# Side-chain replacements in a nanobody against the toxin RelE

The target was the addiction module toxin RelE from Verrucomicrobiota, or possibly one domain of it.

Target sequence: MRLLLSRKISRKEFGRILPADDLAVLQRTARVVLATPIAGSGLPKGTRLLKAYGTSRSGPKRVIYLLAVAENDLFLLFYRDKNDPLGANATMKNPAFRTQLHRYLDLLQQDIQANAVDPIPLA

Starting nanobody, numbered sequentially along the chain: DVQLVESGGGLVQAGGSLGLSCAASGTDISLGVVGWYRQAPGKQREMVATSVTEKFLSYADSAKGRFTISRDNAKNTVYLQMNSLKPEDTAVYYCNYRVSDGGGTVSDYWGQGTQVTVSS

In silico complex, binder last:
Amino acid sequence: MRLLLSRKISRKEFGRILPADDLAVLQRTARVVLATPIAGSGLPKGTRLLKAYGTSRSGPKRVIYLLAVAENDLFLLFYRDKNDPLGANATMKNPAFRTQLHRYLDLLQQDIQANAVDPIPLA
Amino acid sequence: DVQLVESGGGLVQAGGSLGLSCAASGTDISLGVVGWYRQAPGKQREMVATSVTEKFLSYADSAKGRFTISRDNAKNTVYLQMNSLKPEDTAVYYCNYRVSDGGGTVSDYWGQGTQVTVSS
């Protein structure tokens, strides 16, 4: 199992540097036992969308992953505050969420093609 | 120490095929992103094919339909099957392995390269 960080997505969610505290939240929530599936369509074949909950020093977080099912690997899509509009309402019933999801899937595809995805192994 | 050793290069006539291999040691390639790059004389090193997962692959436009990247994680080995070779494919081919540690530090590893020469 790996955490896969797209460079364009990581730049948008964290800026230039991923803080150690936030990386720890990602590593903890990437152990999918605590993750909840998000129902929906329009995802890359062989993937599922997952929502996880964590807490950093800056407060409660919502994390959205794209699971590559066969490989058991997680692409990070969103890392948002509980109070962020996407973090608070991360569902395919929310048009704002769907719009941002499709935009981020395009960024992910661009980084895959540019070899700009960085894998972090999970113990 | 992480080491990558390419093999399978050589001289081949245009239209021919070659299979390249990259044996890794000192790491487990299932942890990282693997790829093949090439450098022709007087040109910059360019990506040929990459494998983020076994299913999430990318190819340069010049390689699509002719080259196939694959990996065998059990053998710790990366492959590049090259078909319908052209003189412009002549280059040194390098294996690449990229992995991040738990602190987010990205490490890139490169092999020494294997020469592929395609004659007209």
């Amino acid at each position: 199992m790996r955490l896969l960080l797209s460079r364009k997505i990581s730049r948008k969610e964290f800026g230039r540097i991923l803080p150690a505290d936030d990386l720890a939240v990602l590593q903890r929530t990437a152990r999918v036992v605590l993750a909840t599936p998000i129902a929906g369509s329009g995802l890359p074949k062989g993937t599922r969308l997952l929502k996880a909950y964590g807490t950093s020093r800056s407060g409660p977080k919502r994390v959205i992953y794209l699971l590559a099912v066969a490989e058991n690997d997680l692409f990070l899509l969103f890392y948002r505050d509980k109070n962020d509009p996407l973090g608070a309402n991360a569902t395919m019933k929310n048009p704002a969420f769907r719009t941002q999801l499709h935009r981020y899937l395009d960024l992910l595809q661009q980084d895959i093609q540019a070899n700009a995805v960085d894998p972090i192994p999970l113990a | 120490d992480v080491q990558l050793v390419e093999s399978g290069g050589g001289l081949v006539q245009a239209g021919g095929s070659l299979g390249l291999s990259c044996a890794a040691s000192g790491t487990d390639i299932s942890l990282g992103v693997v790829g093949w790059y090439r450098q022709a004389p007087g040109k910059q090193r360019e990506m040929v094919a990459t494998s983020v997962t076994e299913k999430f692959l990318s190819y340069a436009d010049s390689a699509k339909g002719r080259f196939t990247i694959s990996r065998d994680n059990a053998k710790n080995t990366v492959y590049l099957q090259m078909n319908s070779l052209k003189p412009e494919d002549t280059a040194v081919y390098y294996c690449n392995y990229r992995v991040s540690d738990g602190g987010g530090t990205v490490s890139d590893y490169w092999g020494q390269g294997t020469q592929v020469t395609v004659s007209s």

All structures and effects on binding described here were predicted by computer, not measured in a laboratory.

## 1. R98T

R98T, in the nanobody's CDR3, sharply decreased predicted affinity. R98 had formed a salt bridge with target D118, hydrogen-bonded to the backbone of N115 and V117, and engaged the N115 side chain. The mutant yielded no reliable bound structure, but a short, neutral threonine probably could not reproduce that network. Relieving the possible repulsion from nearby target R7 evidently did not compensate.

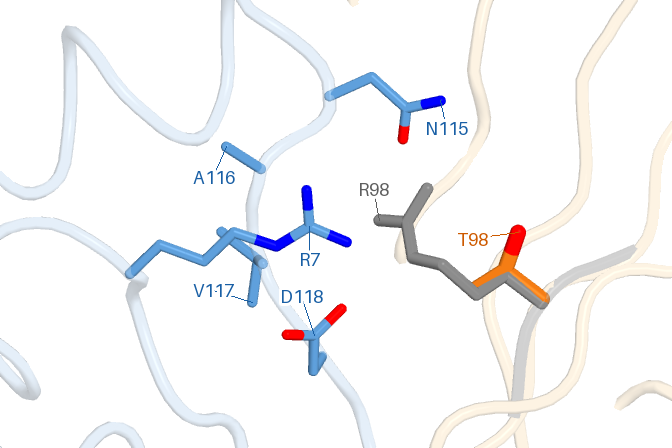
R98T laid onto the earlier design's pose, with the old side chain gray, the new one orange, and target R7, N115, V117 and D118 blue. Throughout, dashed lines are the polar contacts of just the one model drawn; some don't hold up in repeat predictions, and the text doesn't count them.

## 2. T53V/K55G

With T53V/K55G in CDR2, predicted affinity was much lower. Both original residues had rested against target E71 and hydrogen-bonded to it, T53 through its side chain and K55 through its backbone. Valine lacks the hydroxyl, while glycine removes a positive charge and adds flexibility. Either could have hurt, and the mutant could not be placed on the target with confidence.

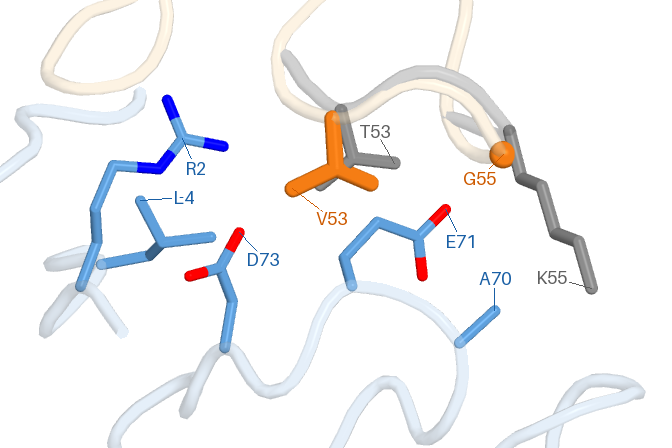
T53V/K55G with target R2, L4, A70, E71 and D73.

## 3. S58I/S100E

Predicted affinity decreased steeply for S58I/S100E, and the bound arrangement became uncertain. In CDR2, S58 had sat against the target helix at I112 and Q113, hydrogen-bonding to the Q113 backbone. In CDR3, S100 had bonded to the P119 backbone through both its main chain and its hydroxyl, and had lain against I120. Isoleucine cannot make a side-chain hydrogen bond, and glutamate might be repelled by target D118, though the two effects could not be separated.

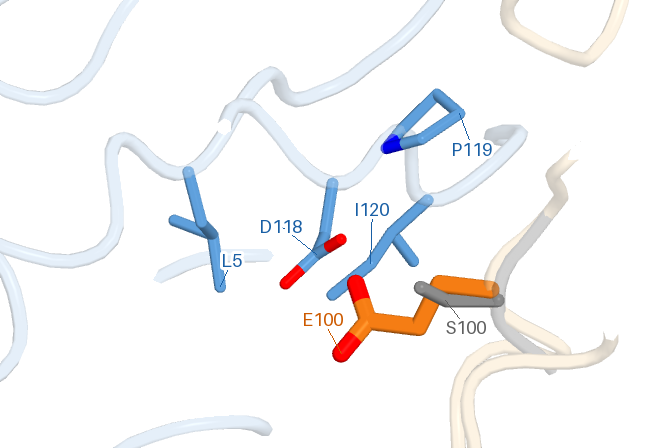
S100E laid onto the earlier design's pose, with target L5, D118, P119 and I120.

## 4. L31I/E54D

L31I/E54D gave a far lower predicted affinity and no dependable model of the complex. L31 in CDR1 had leaned on target P121, whereas E54 in CDR2 had only grazed E71. Both replacements preserved chemical character, so the contacts did not explain a loss this large. Branching near the backbone or a shorter acidic side chain may have altered a loop's shape.

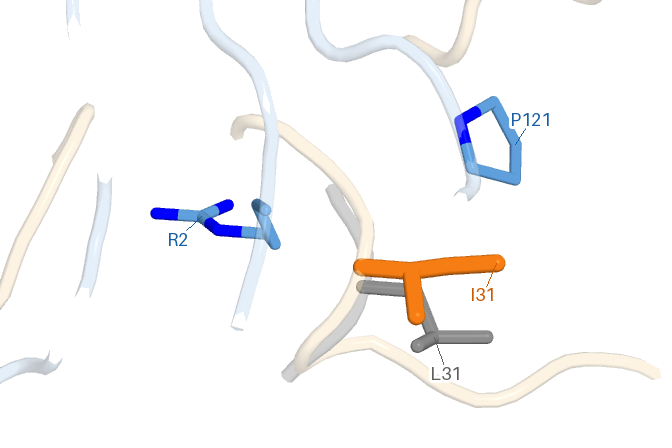
L31I with target R2 and P121.

## 5. V106N

V106N left predicted affinity essentially unchanged. The CDR3 valine had lain against target D118, and asparagine kept that contact while adding a hydrogen bond to it. Elsewhere, nanobody V52 gained contact with target I112, and K55 stopped resting on E71. A polar group suits an aspartate, but the new bond may only have repaid the cost of displacing water. The starting design remained the current lead.

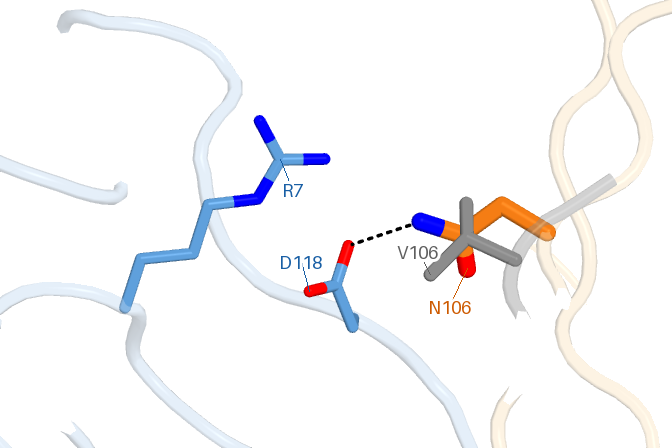
V106N with target R7 and D118.

## 6. F56V

A large decrease in predicted affinity followed F56V in CDR2. The phenylalanine ring had nestled against target T47, F75 and I112, a mostly nonpolar patch assembled from strands and a helix. No trustworthy complex emerged for the mutant. Valine is also hydrophobic, which suggested that this patch needed the reach or flat face of the ring.

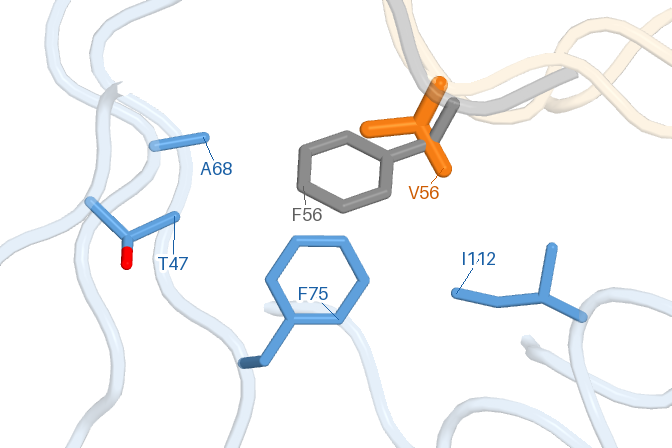
F56V with target T47, A68, F75 and I112.

## 7. K55R

K55R increased predicted affinity and became the current lead. Lysine had rested on target E71 and hydrogen-bonded to it through the backbone, yet the arginine only brushed A70 and E71. These contacts did not account for the gain. Arginine does keep a positive charge near the glutamate, and its longer side chain offers more ways to donate hydrogen bonds.

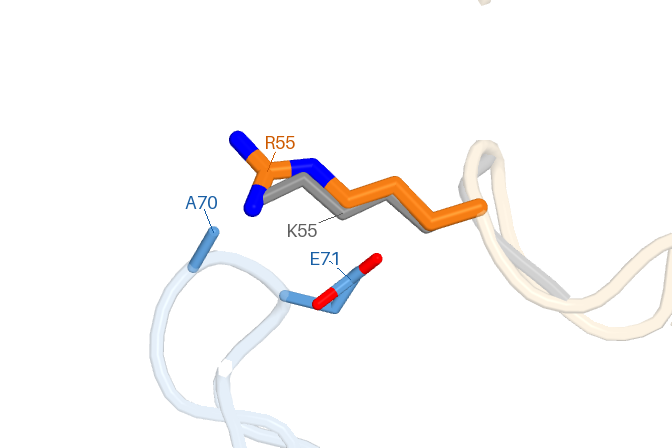
K55R with target A70 and E71.

## 8. T53N/S100H

For T53N/S100H, predicted affinity was lower than for the current lead. N53 stayed against target E71 but hydrogen-bonded to D73 instead. H100 kept the main-chain bond to P119 and spread across P119, I120 and P121, but lacked the bond made by the serine hydroxyl.

Nanobody R55 gained contacts with target G46 and E71, while L31 and V99 lost P121 and V52 lost V117. The bulkier histidine may have displaced its neighbors from this target strand, although N53 could also have contributed.

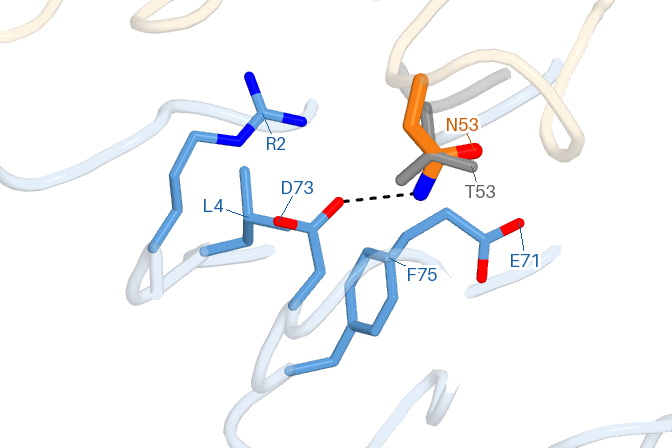
T53N with target R2, L4, E71, D73 and F75.

## 9. L31R/T53S

Predicted affinity increased with L31R/T53S, and both replacements joined K55R in the current lead. R31 retained leucine's contact with target P121, as arginine's long hydrocarbon stem allows. S53 gave up the hydrogen bond and packing with E71, barely reaching R2, E71 and D73.

The new contacts appeared elsewhere: the backbone of nanobody S30 bonded to target R2, and R55 settled against G46 and bonded to its backbone. The loops may have seated better, but neither replacement could be credited alone.

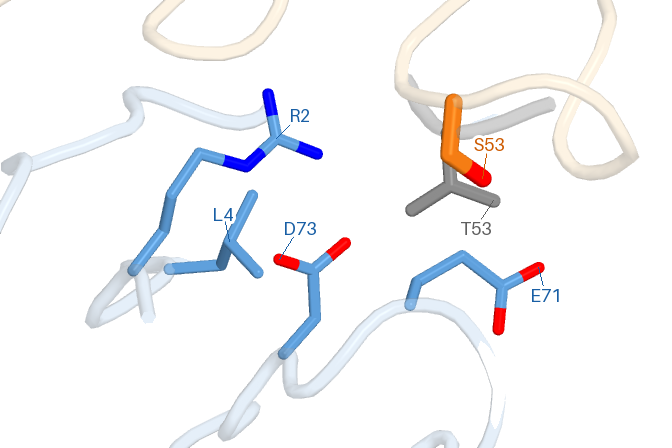
T53S with target R2, L4, E71 and D73.

## 10. G103Y/G104R

G103Y/G104R, in CDR3, lowered predicted affinity. Both glycines had been in marginal contact with target L23. Y103 now pressed against that leucine, while R104 only skimmed R11, G15, R16 and L18, a region already carrying positive charge. Meanwhile, nanobody S100 lost its packing on I120, and G102 lost its backbone hydrogen bond to Q27. The added bulk may have reshaped the loop at a cost greater than the new contact was worth.

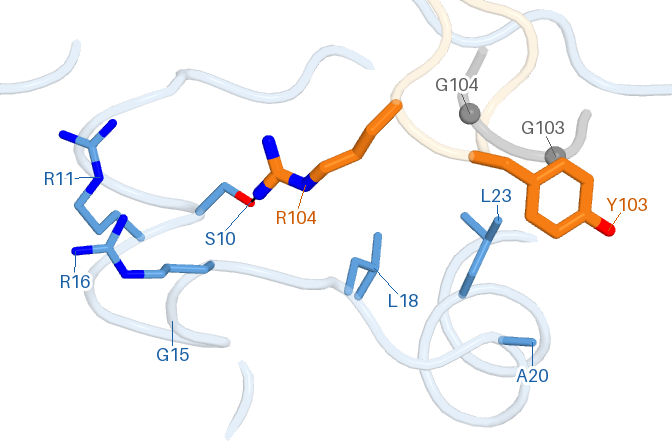
G103Y/G104R with target R11, G15, R16, L18 and L23.

## 11. S53H/D101V

The S53H/D101V mutant had a much lower predicted affinity, and its position on the target was unresolved. S53 had only lightly touched target R2, E71 and D73, and D101 in CDR3 had done the same at I120. Such faint contacts did not explain the drop. Histidine might have crowded CDR2, or valine might have changed how CDR3 folded.

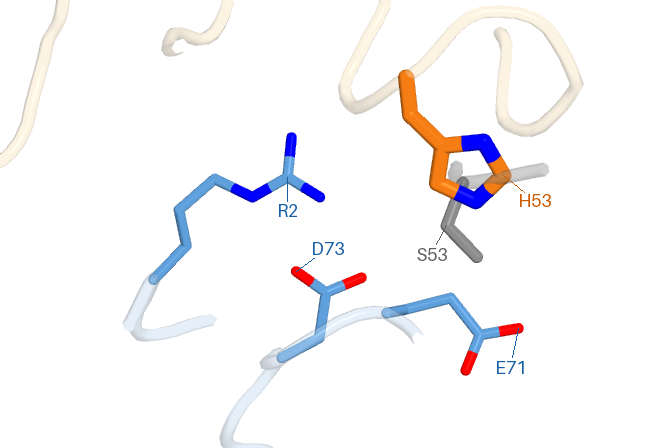
S53H with target R2, E71 and D73.

## 12. R55L

Predicted affinity decreased when R55L was introduced. In the current lead, R55 formed a salt bridge with target E71, hydrogen-bonded to the backbone of K45 and G46, and lay against G46 and E71. Leucine kept only the packing on E71. Together with the advantage of arginine over lysine, this suggested that the site rewarded both positive charge and the ability to reach the target loop's backbone.

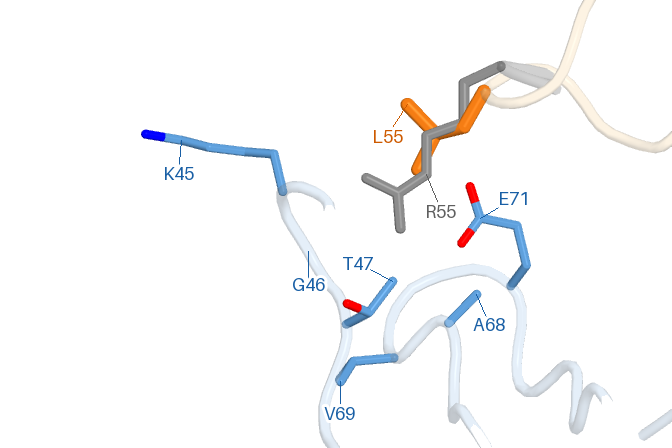
R55L with target K45, G46, T47 and E71.

## 13. G104A

G104A resulted in lower predicted affinity. Alanine, like glycine, scarcely met target L23, so the contacts offered no explanation. Glycine can adopt backbone angles that other residues find costly. CDR3 may have needed that freedom here, an inference that also fitted the loss with G103Y/G104R.

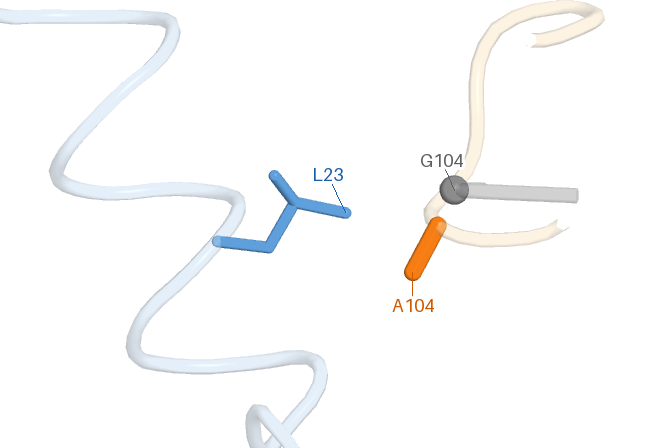
G104A with target L23.

## 14. T50Y/R98I

With T50Y/R98I, predicted affinity decreased greatly and no convincing complex was obtained. T50 in CDR2 had rested on target N115, which R98 also engaged as part of its network with V117 and D118. Isoleucine can supply neither the charge nor the side-chain hydrogen bonds. Given the result for R98T, losing arginine was a plausible sufficient cause, though a large tyrosine might also have crowded N115.

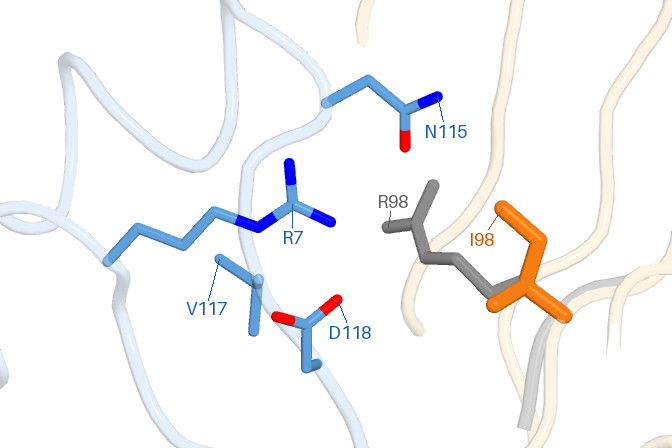
R98I laid onto the earlier design's pose, with target R7, N115, V117 and D118.

## 15. G102L

G102L in CDR3 raised predicted affinity and was carried forward. The backbone hydrogen bond to target Q27 survived, and no new contact explained the gain. Leucine may have restricted the loop's motion or added nonpolar surface near target I120, P121 and L122. Unlike G104, this glycine could be replaced to advantage.

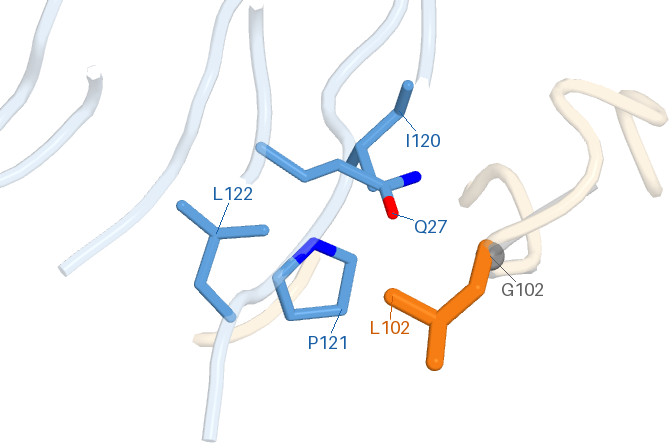
G102L with target Q27, I120, P121 and L122.

## The resulting design

The best design carried L31R/T53S/K55R/G102L. Its predicted affinity was far higher than that of the starting nanobody, and its interface was modelled with confidence.

Final sequence: DVQLVESGGGLVQAGGSLGLSCAASGTDISRGVVGWYRQAPGKQREMVATSVSERFLSYADSAKGRFTISRDNAKNTVYLQMNSLKPEDTAVYYCNYRVSDLGGTVSDYWGQGTQVTVSS

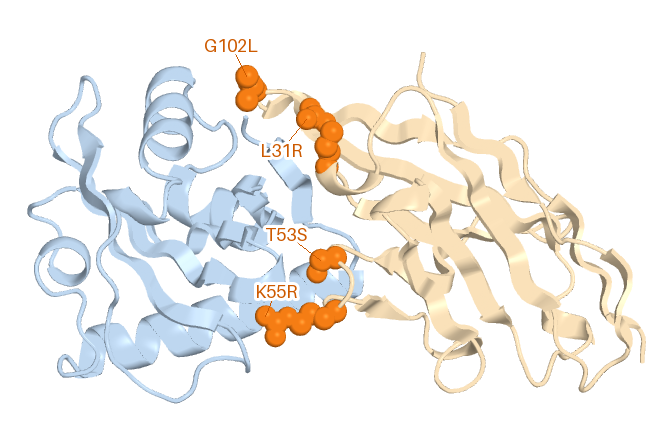
The whole final complex, with the target pale blue, the nanobody pale orange, and side chains that differ from the start shown as orange spheres.

## What the predictions favored against RelE

The predictions favored a close grip on the target's C-terminal stretch, from N115 to P121. Nanobody R98 was central, supplying a long, positive side chain for target D118 and the neighboring backbone. Y37 and T50 flanked target N115, S100 bonded to P119, and R31, V33 and V99 rested on the prolines.

In CDR2, the preferred residues were a large aromatic at position 56, against target F75, and arginine at 55, spanning target E71 and the K45–G46 backbone. The nanobody backbone at S30, G32 and V52 held target R2. Leucine was favored over glycine at 102, and position 106 accepted valine or asparagine. Small serines at 53, 58 and 100 were consistent with the results, but these positions were only varied in pairs with other replacements.

The predictions argued against removing arginine at 55 or 98, shrinking F56, or putting a side chain at G104. They also gave little reason to add a contact for its own sake, especially when established contacts nearby were lost.